The chemical problem at this site is covering a long, greasy helical face, rich in aromatics and methionines, while also satisfying the charged side chains and exposed backbone around it. The target is a type II toxin-antitoxin system HicA family toxin from Alphaproteobacteria, and the binder is a 94-residue helical minibinder. Nothing here was made or assayed: structures and outcomes alike are computed.

Target sequence: MISRRRMSAWCNRTHFMLAFFASNSHLAPMNSKHRKTLAAVFTDPVSGTIEWAAVESLLLAVGARLIEGSGSRVRLEKDGEVATFHGPHPAKEAKRYQVRDARDFLERIGVRP

Starting binder, our first baseline: QNYSAAQKKSYKNEALRLLKQAEVMVKEMEGEEPFGPLAKEFIKLAKEMKKAVKAKDLDVAKAQKLWAKMAKTVKKLVKQAPKEMAKELGLENQ

Here is the predicted structure of the unmutated complex.
Amino acid sequence: MISRRRMSAWCNRTHFMLAFFASNSHLAPMNSKHRKTLAAVFTDPVSGTIEWAAVESLLLAVGARLIEGSGSRVRLEKDGEVATFHGPHPAKEAKRYQVRDARDFLERIGVRP
Amino acid sequence: QNYSAAQKKSYKNEALRLLKQAEVMVKEMEGEEPFGPLAKEFIKLAKEMKKAVKAKDLDVAKAQKLWAKMAKTVKKLVKQAPKEMAKELGLENQ
């Protein structure tokens, strides 16, 4: 039988473990939303309808880390490869050149649909 | 899906580092009832993943599935704790 104090500690520990796995989901298979975004990023002709938030979420999901930059720039790094994007401001959709840049970055880190 | 040698090396190195952290977090639970069986399952999966990522021809898809199974086991551990607390307080399922 586990005591009440030990049960509370185990609840805290298991929740910490849950957060640990959520923070490292890039070691798991990609979810369907990210797979769809990845497929869209690699579609020709280059799409103009992909939301930037979806692209950024995908890049983080494949293990890219946000590098704090100055100003409005967003910089991402994985395996020594760096990609820089300007934070989206008026439009929700990534510009076609941003989609191409994301594709190029994904290719450099070896991620394909 | 094919992975480059660089991708396999990166995945292996990060997985080994994170597995070490994950094993430490759960090792103290292994001998504790009622969580012992799930903790043992987690440790078994961690050993399998470690073997998979150390393999000469790393199968990243296999390793990814093992990581996902470890995450599922943690979700079960999280769900089990409230049930055991209810049992200790005399609020068992009828």

## Round 1: positions 14, 78 and 84

Carrying E14->F + V78->A + E84->G, the binder is predicted to attach far less firmly. In the baseline, E14 on helix 1 hydrogen-bonds to target H26, while on helix 3, V78 rests on target T14 and L18, and E84 on target M7. The variant has no reliable pose. Phenylalanine cannot supply that hydrogen bond and glycine can weaken a helix, but neither change is isolated.

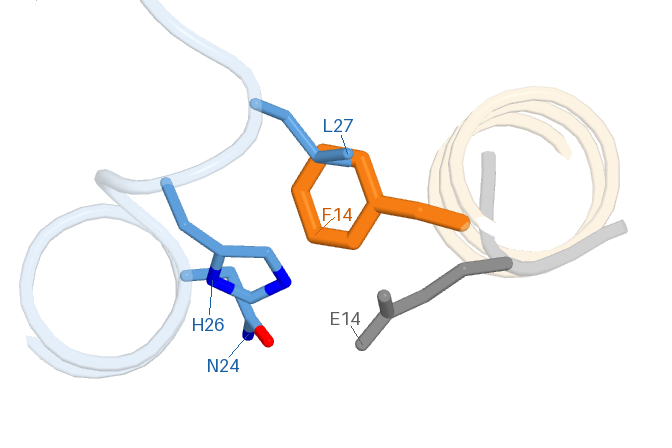
E14->F near target N24, H26 and L27, with the old side chain gray, the new one orange and target residues blue. Each close-up shows one of several predicted models, with close polar atoms joined by dashes; the discussion ignores those that don't recur across predictions.

## Round 2: positions 35 and 78

The binder bearing F35->D + V78->A is expected to stick about as well as the baseline, which stays. On helix 2, F35 covers target I2, M7 and W10, whereas aspartate reaches only W10. A78 keeps target L18 but loses T14. Binder A81 picks up target W10, and binder E32 loses its salt bridge to target R6. This tolerance suggests V78->A alone does not explain round 1.

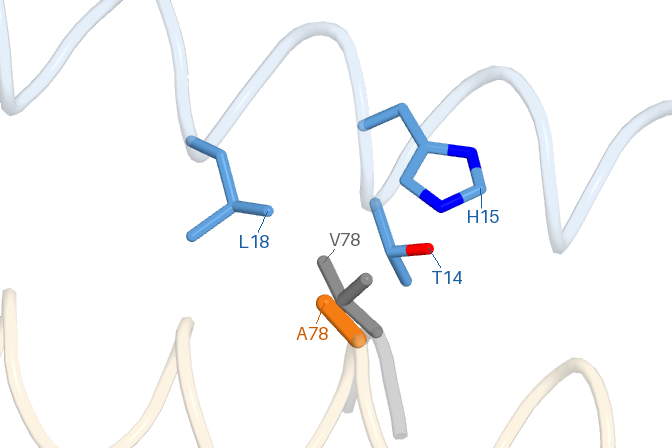
V78->A beside target T14, H15 and L18.

## Round 3: positions 7, 11 and 71

Q7->Y + Y11->W + A71->V may make the binder more potent, and this predicted gain sets a new baseline. On helix 1, Y7 retains glutamine's contacts with target I109 and G110, adds K78 and V111, and hydrogen-bonds to the V62 backbone. A ring tipped with a hydroxyl suits that mixed surface. W11 still lies against target L27, its backbone hydrogen bond moving from L27 to H26. V71, like alanine, meets target F21.

The binder's N-terminus also engages target M30, R112 and P113, although binder W67 loses target F20 and a hydrogen bond to the N24 backbone. The three changes share the credit.

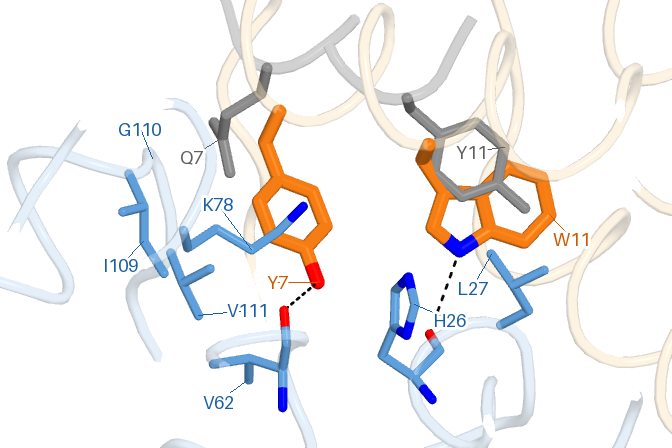
Q7->Y + Y11->W among target H26, L27, V62, K78, I109, G110 and V111.

## Round 4: position 74

After V74->R, the modelled interface is far less stable. Valine on helix 3 nestles against target M17, L18 and F21. Arginine instead hydrogen-bonds to target T14 and the C11 backbone, with the binder in a different pose. A long, charged side chain probably cannot fit the original greasy patch, and the new bonds do not compensate.

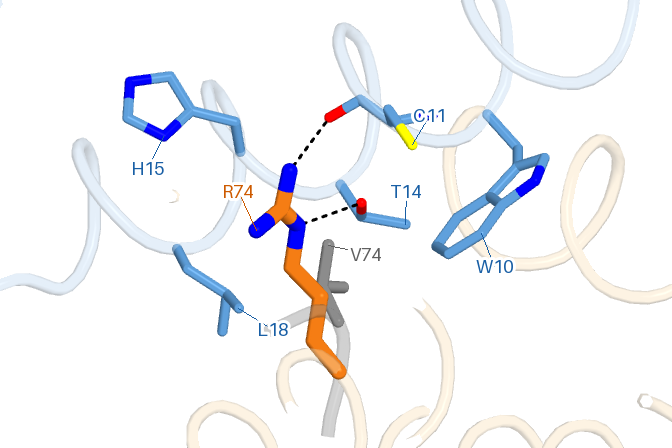
V74->R with target W10, C11, T14, H15 and L18.

## Round 5: positions 7, 17 and 88

The mutant Y7->Q + R17->K + E88->A is classed as strongly affinity-reducing in the prediction. No dependable pose emerges. Binder R17 has no consistent target contact and E88 only grazes the target's N-terminal end, so losing Y7's ring and hydrogen bond is the natural suspect. Still, the starting binder docks with glutamine there, so this may be only part of the story.

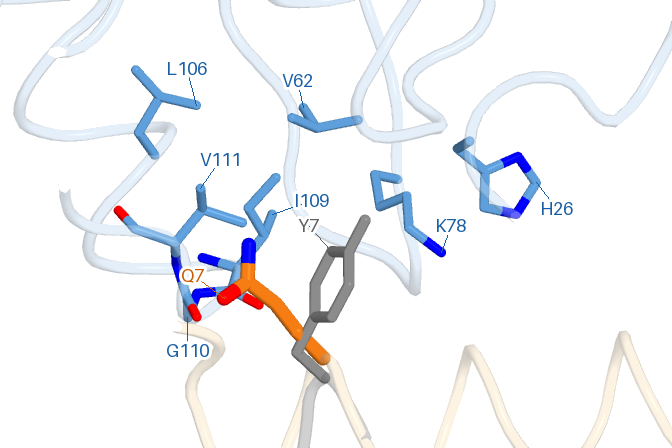
Y7->Q near target V62, K78, I109, G110 and V111.

## Round 6: position 88

The E88->A change seems to do nothing to predicted binding, so the baseline stands. Alanine gives up glutamate's faint contact with target M1, I2 and M7, and binder V78 slips off target H15. This part of helix 3 looks forgiving, which shifts suspicion in round 5 toward the other two changes.

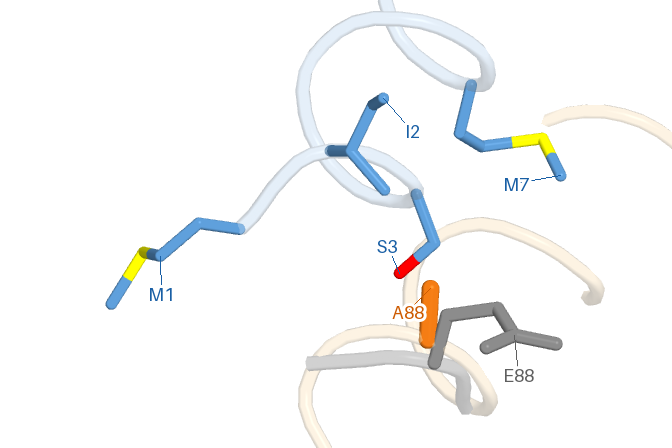
E88->A beside target M1, I2, S3 and M7.

## Round 7: position 64

With Q64->F, the binder is predicted to hold on far less firmly. Glutamine, early in helix 3, lies along target L27, A28 and P29 and hydrogen-bonds to the A28 backbone. Phenylalanine yields no trustworthy pose, perhaps because it adds bulk while leaving that backbone without a partner.

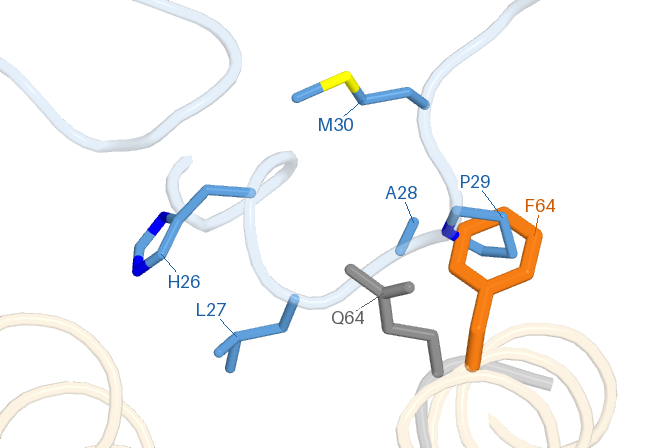
Q64->F along target H26, L27, A28, P29 and M30.

## Round 8: position 21

The binder bearing Q21->K should, by the model, stick as well as the baseline, and the change is not kept. Both side chains lean from helix 1 onto target F20. Their aliphatic stems probably do the work, whatever the tip.

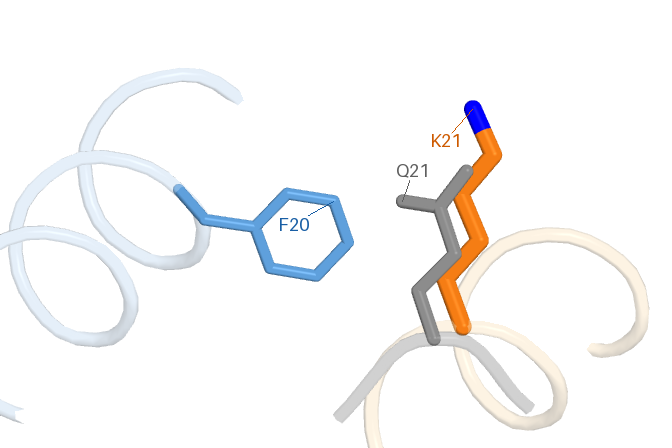
Q21->K next to target F20.

## Round 9: position 3

Y3->W is predicted to leave the binder less potent than the baseline. Tyrosine in the N-terminal loop sits on target V111, while tryptophan merely brushes G110. Binder Q1, Y7 and Q64 each lose a contact, though binder E14 gains a salt bridge to target K78. The larger ring apparently fits poorly and unsettles its neighbors.

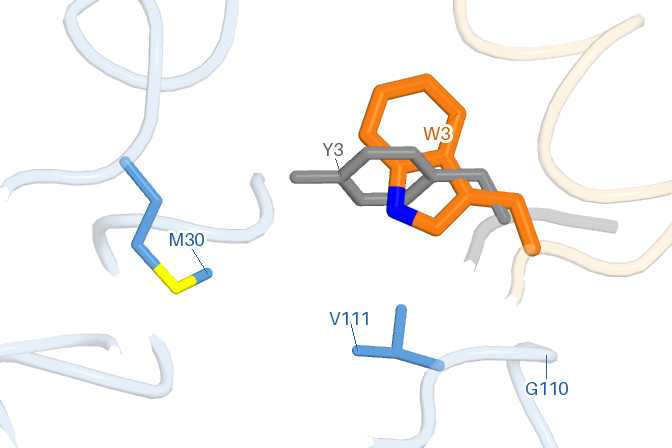
Y3->W near target M30, G110 and V111.

## Round 10: positions 2, 3 and 89

The computed interface after N2->H + Y3->E + L89->Q is much less stable. In the baseline, N2 pairs backbone to backbone with target R112 and hydrogen-bonds to the P113 backbone, Y3 covers target V111, and L89 on helix 3 touches target R4. The variant finds no convincing pose. Disturbing the N-terminal grip would fit round 9, but the changes cannot be separated.

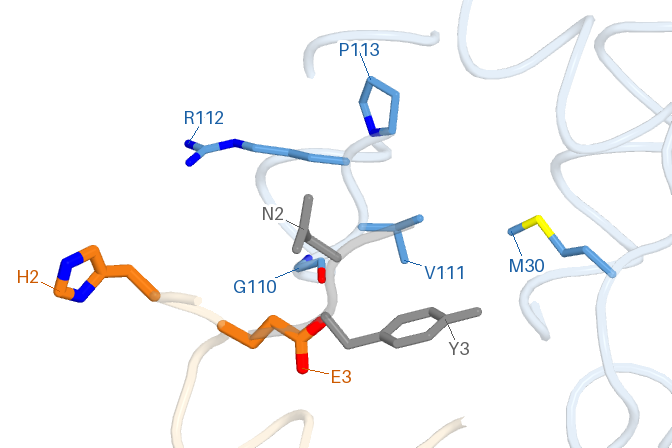
N2->H + Y3->E beside target M30, G110, V111, R112 and P113.

## Round 11: positions 28 and 64

For E28->M + Q64->R, the predicted classification is strongly affinity-reducing. Methionine cannot replace the salt bridge from E28 on helix 1 to target R13, and arginine may be too long for glutamine's backbone bond to target A28. Either could matter, and the pose is too uncertain to tell.

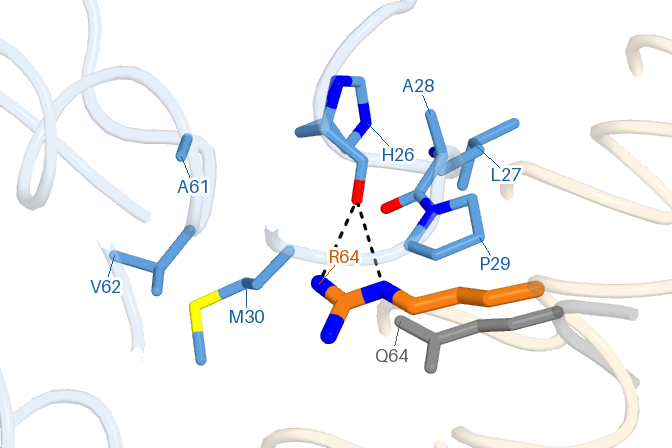
Q64->R near target H26, L27, A28, P29 and M30.

## Round 12: position 67

The W67->E change seems to hurt predicted binding badly. Tryptophan on helix 3 spans target F21, L27 and A28, and with glutamate no clear pose remains. Trading a broad ring for a carboxylate likely both strips the packing and puts charge against a nonpolar surface.

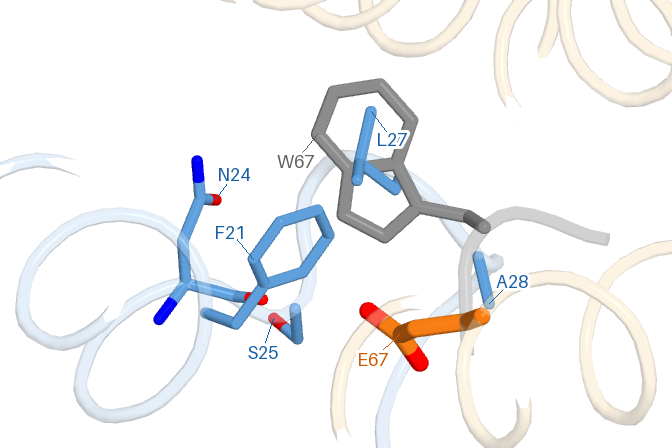
W67->E facing target F21, N24, S25, L27 and A28.

## Round 13: positions 29 and 68

Carrying M29->F + A68->W, the binder is expected to attach more firmly, and it becomes the baseline. At the end of helix 1, F29 keeps methionine's contacts with target W10 and T14 and adds R13 and M17. On helix 3, W68 rests on target P29, which alanine hardly reaches. Nearby contacts with target M17, F20 and F21 reshuffle. Aromatic rings pair well with methionine, arginine and proline, so either change, or both, could be responsible.

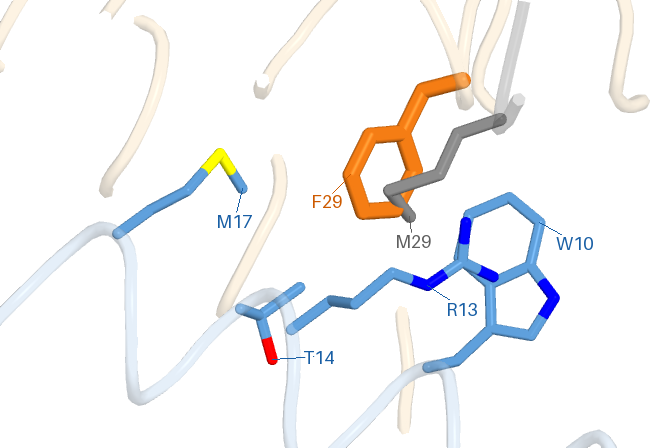
M29->F against target W10, R13, T14 and M17.

## Round 14: positions 7 and 28

The binder bearing Y7->H + E28->Y is predicted to stick far worse than the baseline. Histidine hydrogen-bonds to the target I109 backbone instead of V62 and packs only against G110. Y28 touches target R13 but cannot form a salt bridge. The binder's N-terminus also loses contacts with target M30, R112 and P113. These arrived along with Y7, hinting that tyrosine helps seat that end, though position 28 confounds the result.

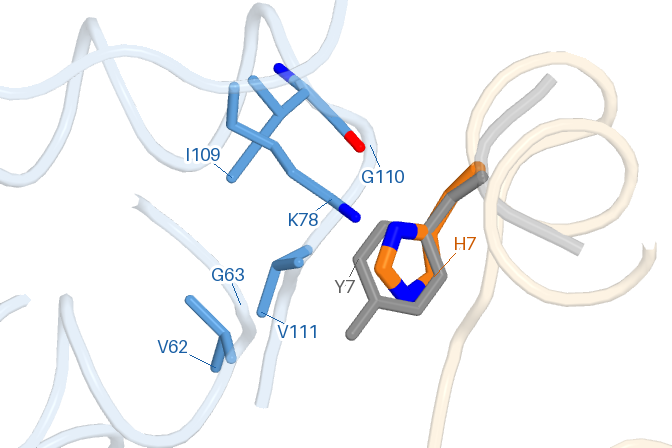
Y7->H among target V62, G63, K78, I109, G110 and V111.

## Round 15: positions 29 and 78

F29->Y + V78->L may leave the binder equally potent, going by the prediction, so neither is adopted. Y29 keeps target W10, R13 and M17 but loses T14, while L78 adds target M17 to valine's T14 and L18. Alongside round 2, this suggests position 78 accepts a range of aliphatic sizes.

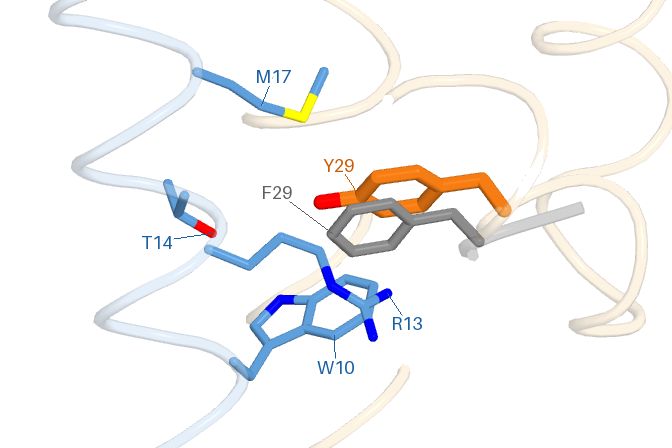
F29->Y beside target W10, R13, T14 and M17.

## Round 16: position 18

After L18->A, the modelled interface is plausibly more stable, and the change is kept. Leucine on helix 1 presses against target F20, N24 and L27, which alanine only skims. Binder E32 gains a salt bridge to target R13, while binder E14 comes close to the like-charged target D79. The contacts do not really explain the gain; relief of crowding is one guess.

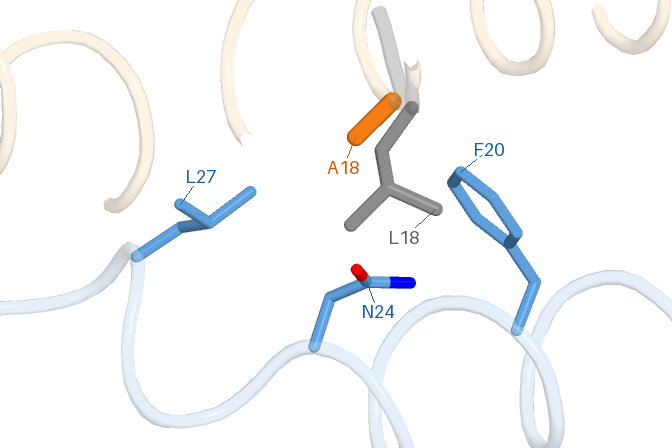
L18->A near target F20, N24 and L27.

## The resulting design

The best design carries Q7->Y + Y11->W + L18->A + M29->F + A68->W + A71->V. It is predicted to bind far better than the start, with a confidently modelled interface.

Final sequence: QNYSAAYKKSWKNEALRALKQAEVMVKEFEGEEPFGPLAKEFIKLAKEMKKAVKAKDLDVAKAQKLWWKMVKTVKKLVKQAPKEMAKELGLENQ

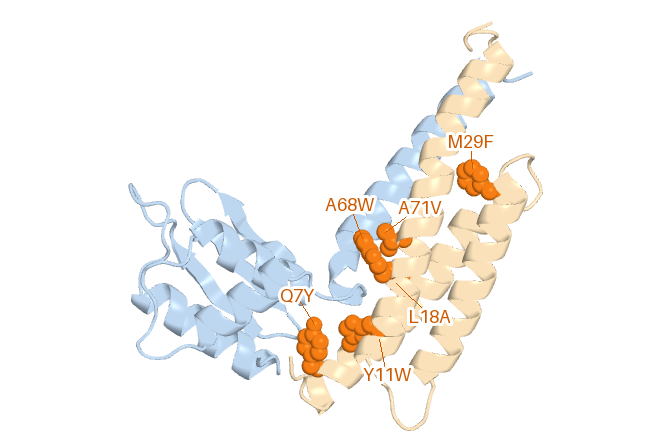
The final complex, with the target pale blue, the binder pale orange and side chains that differ from the start as orange spheres.

## What this target wants

The predictions favor a nonpolar center, with binder W67 and a compact V74 covering the patch around target F21. Avoid charge at either position. Around it, they favor aromatics at binder 11, 29 and 68, facing target L27, M17 and P29 respectively, although these gains come in combinations. Binder 18 does better with alanine than leucine.

At the edges, the models favor binder Y7 and Y3 against the target's C-terminal stretch, with N2 pairing along its backbone, and glutamine at binder 64 for the backbone of target A28. Avoid tryptophan at 3 and phenylalanine at 64. Binder E14 and E28, partnering target H26 and R13, look worth keeping, though neither is changed alone. Binder positions 21, 35, 78 and 88 appear to offer the most freedom.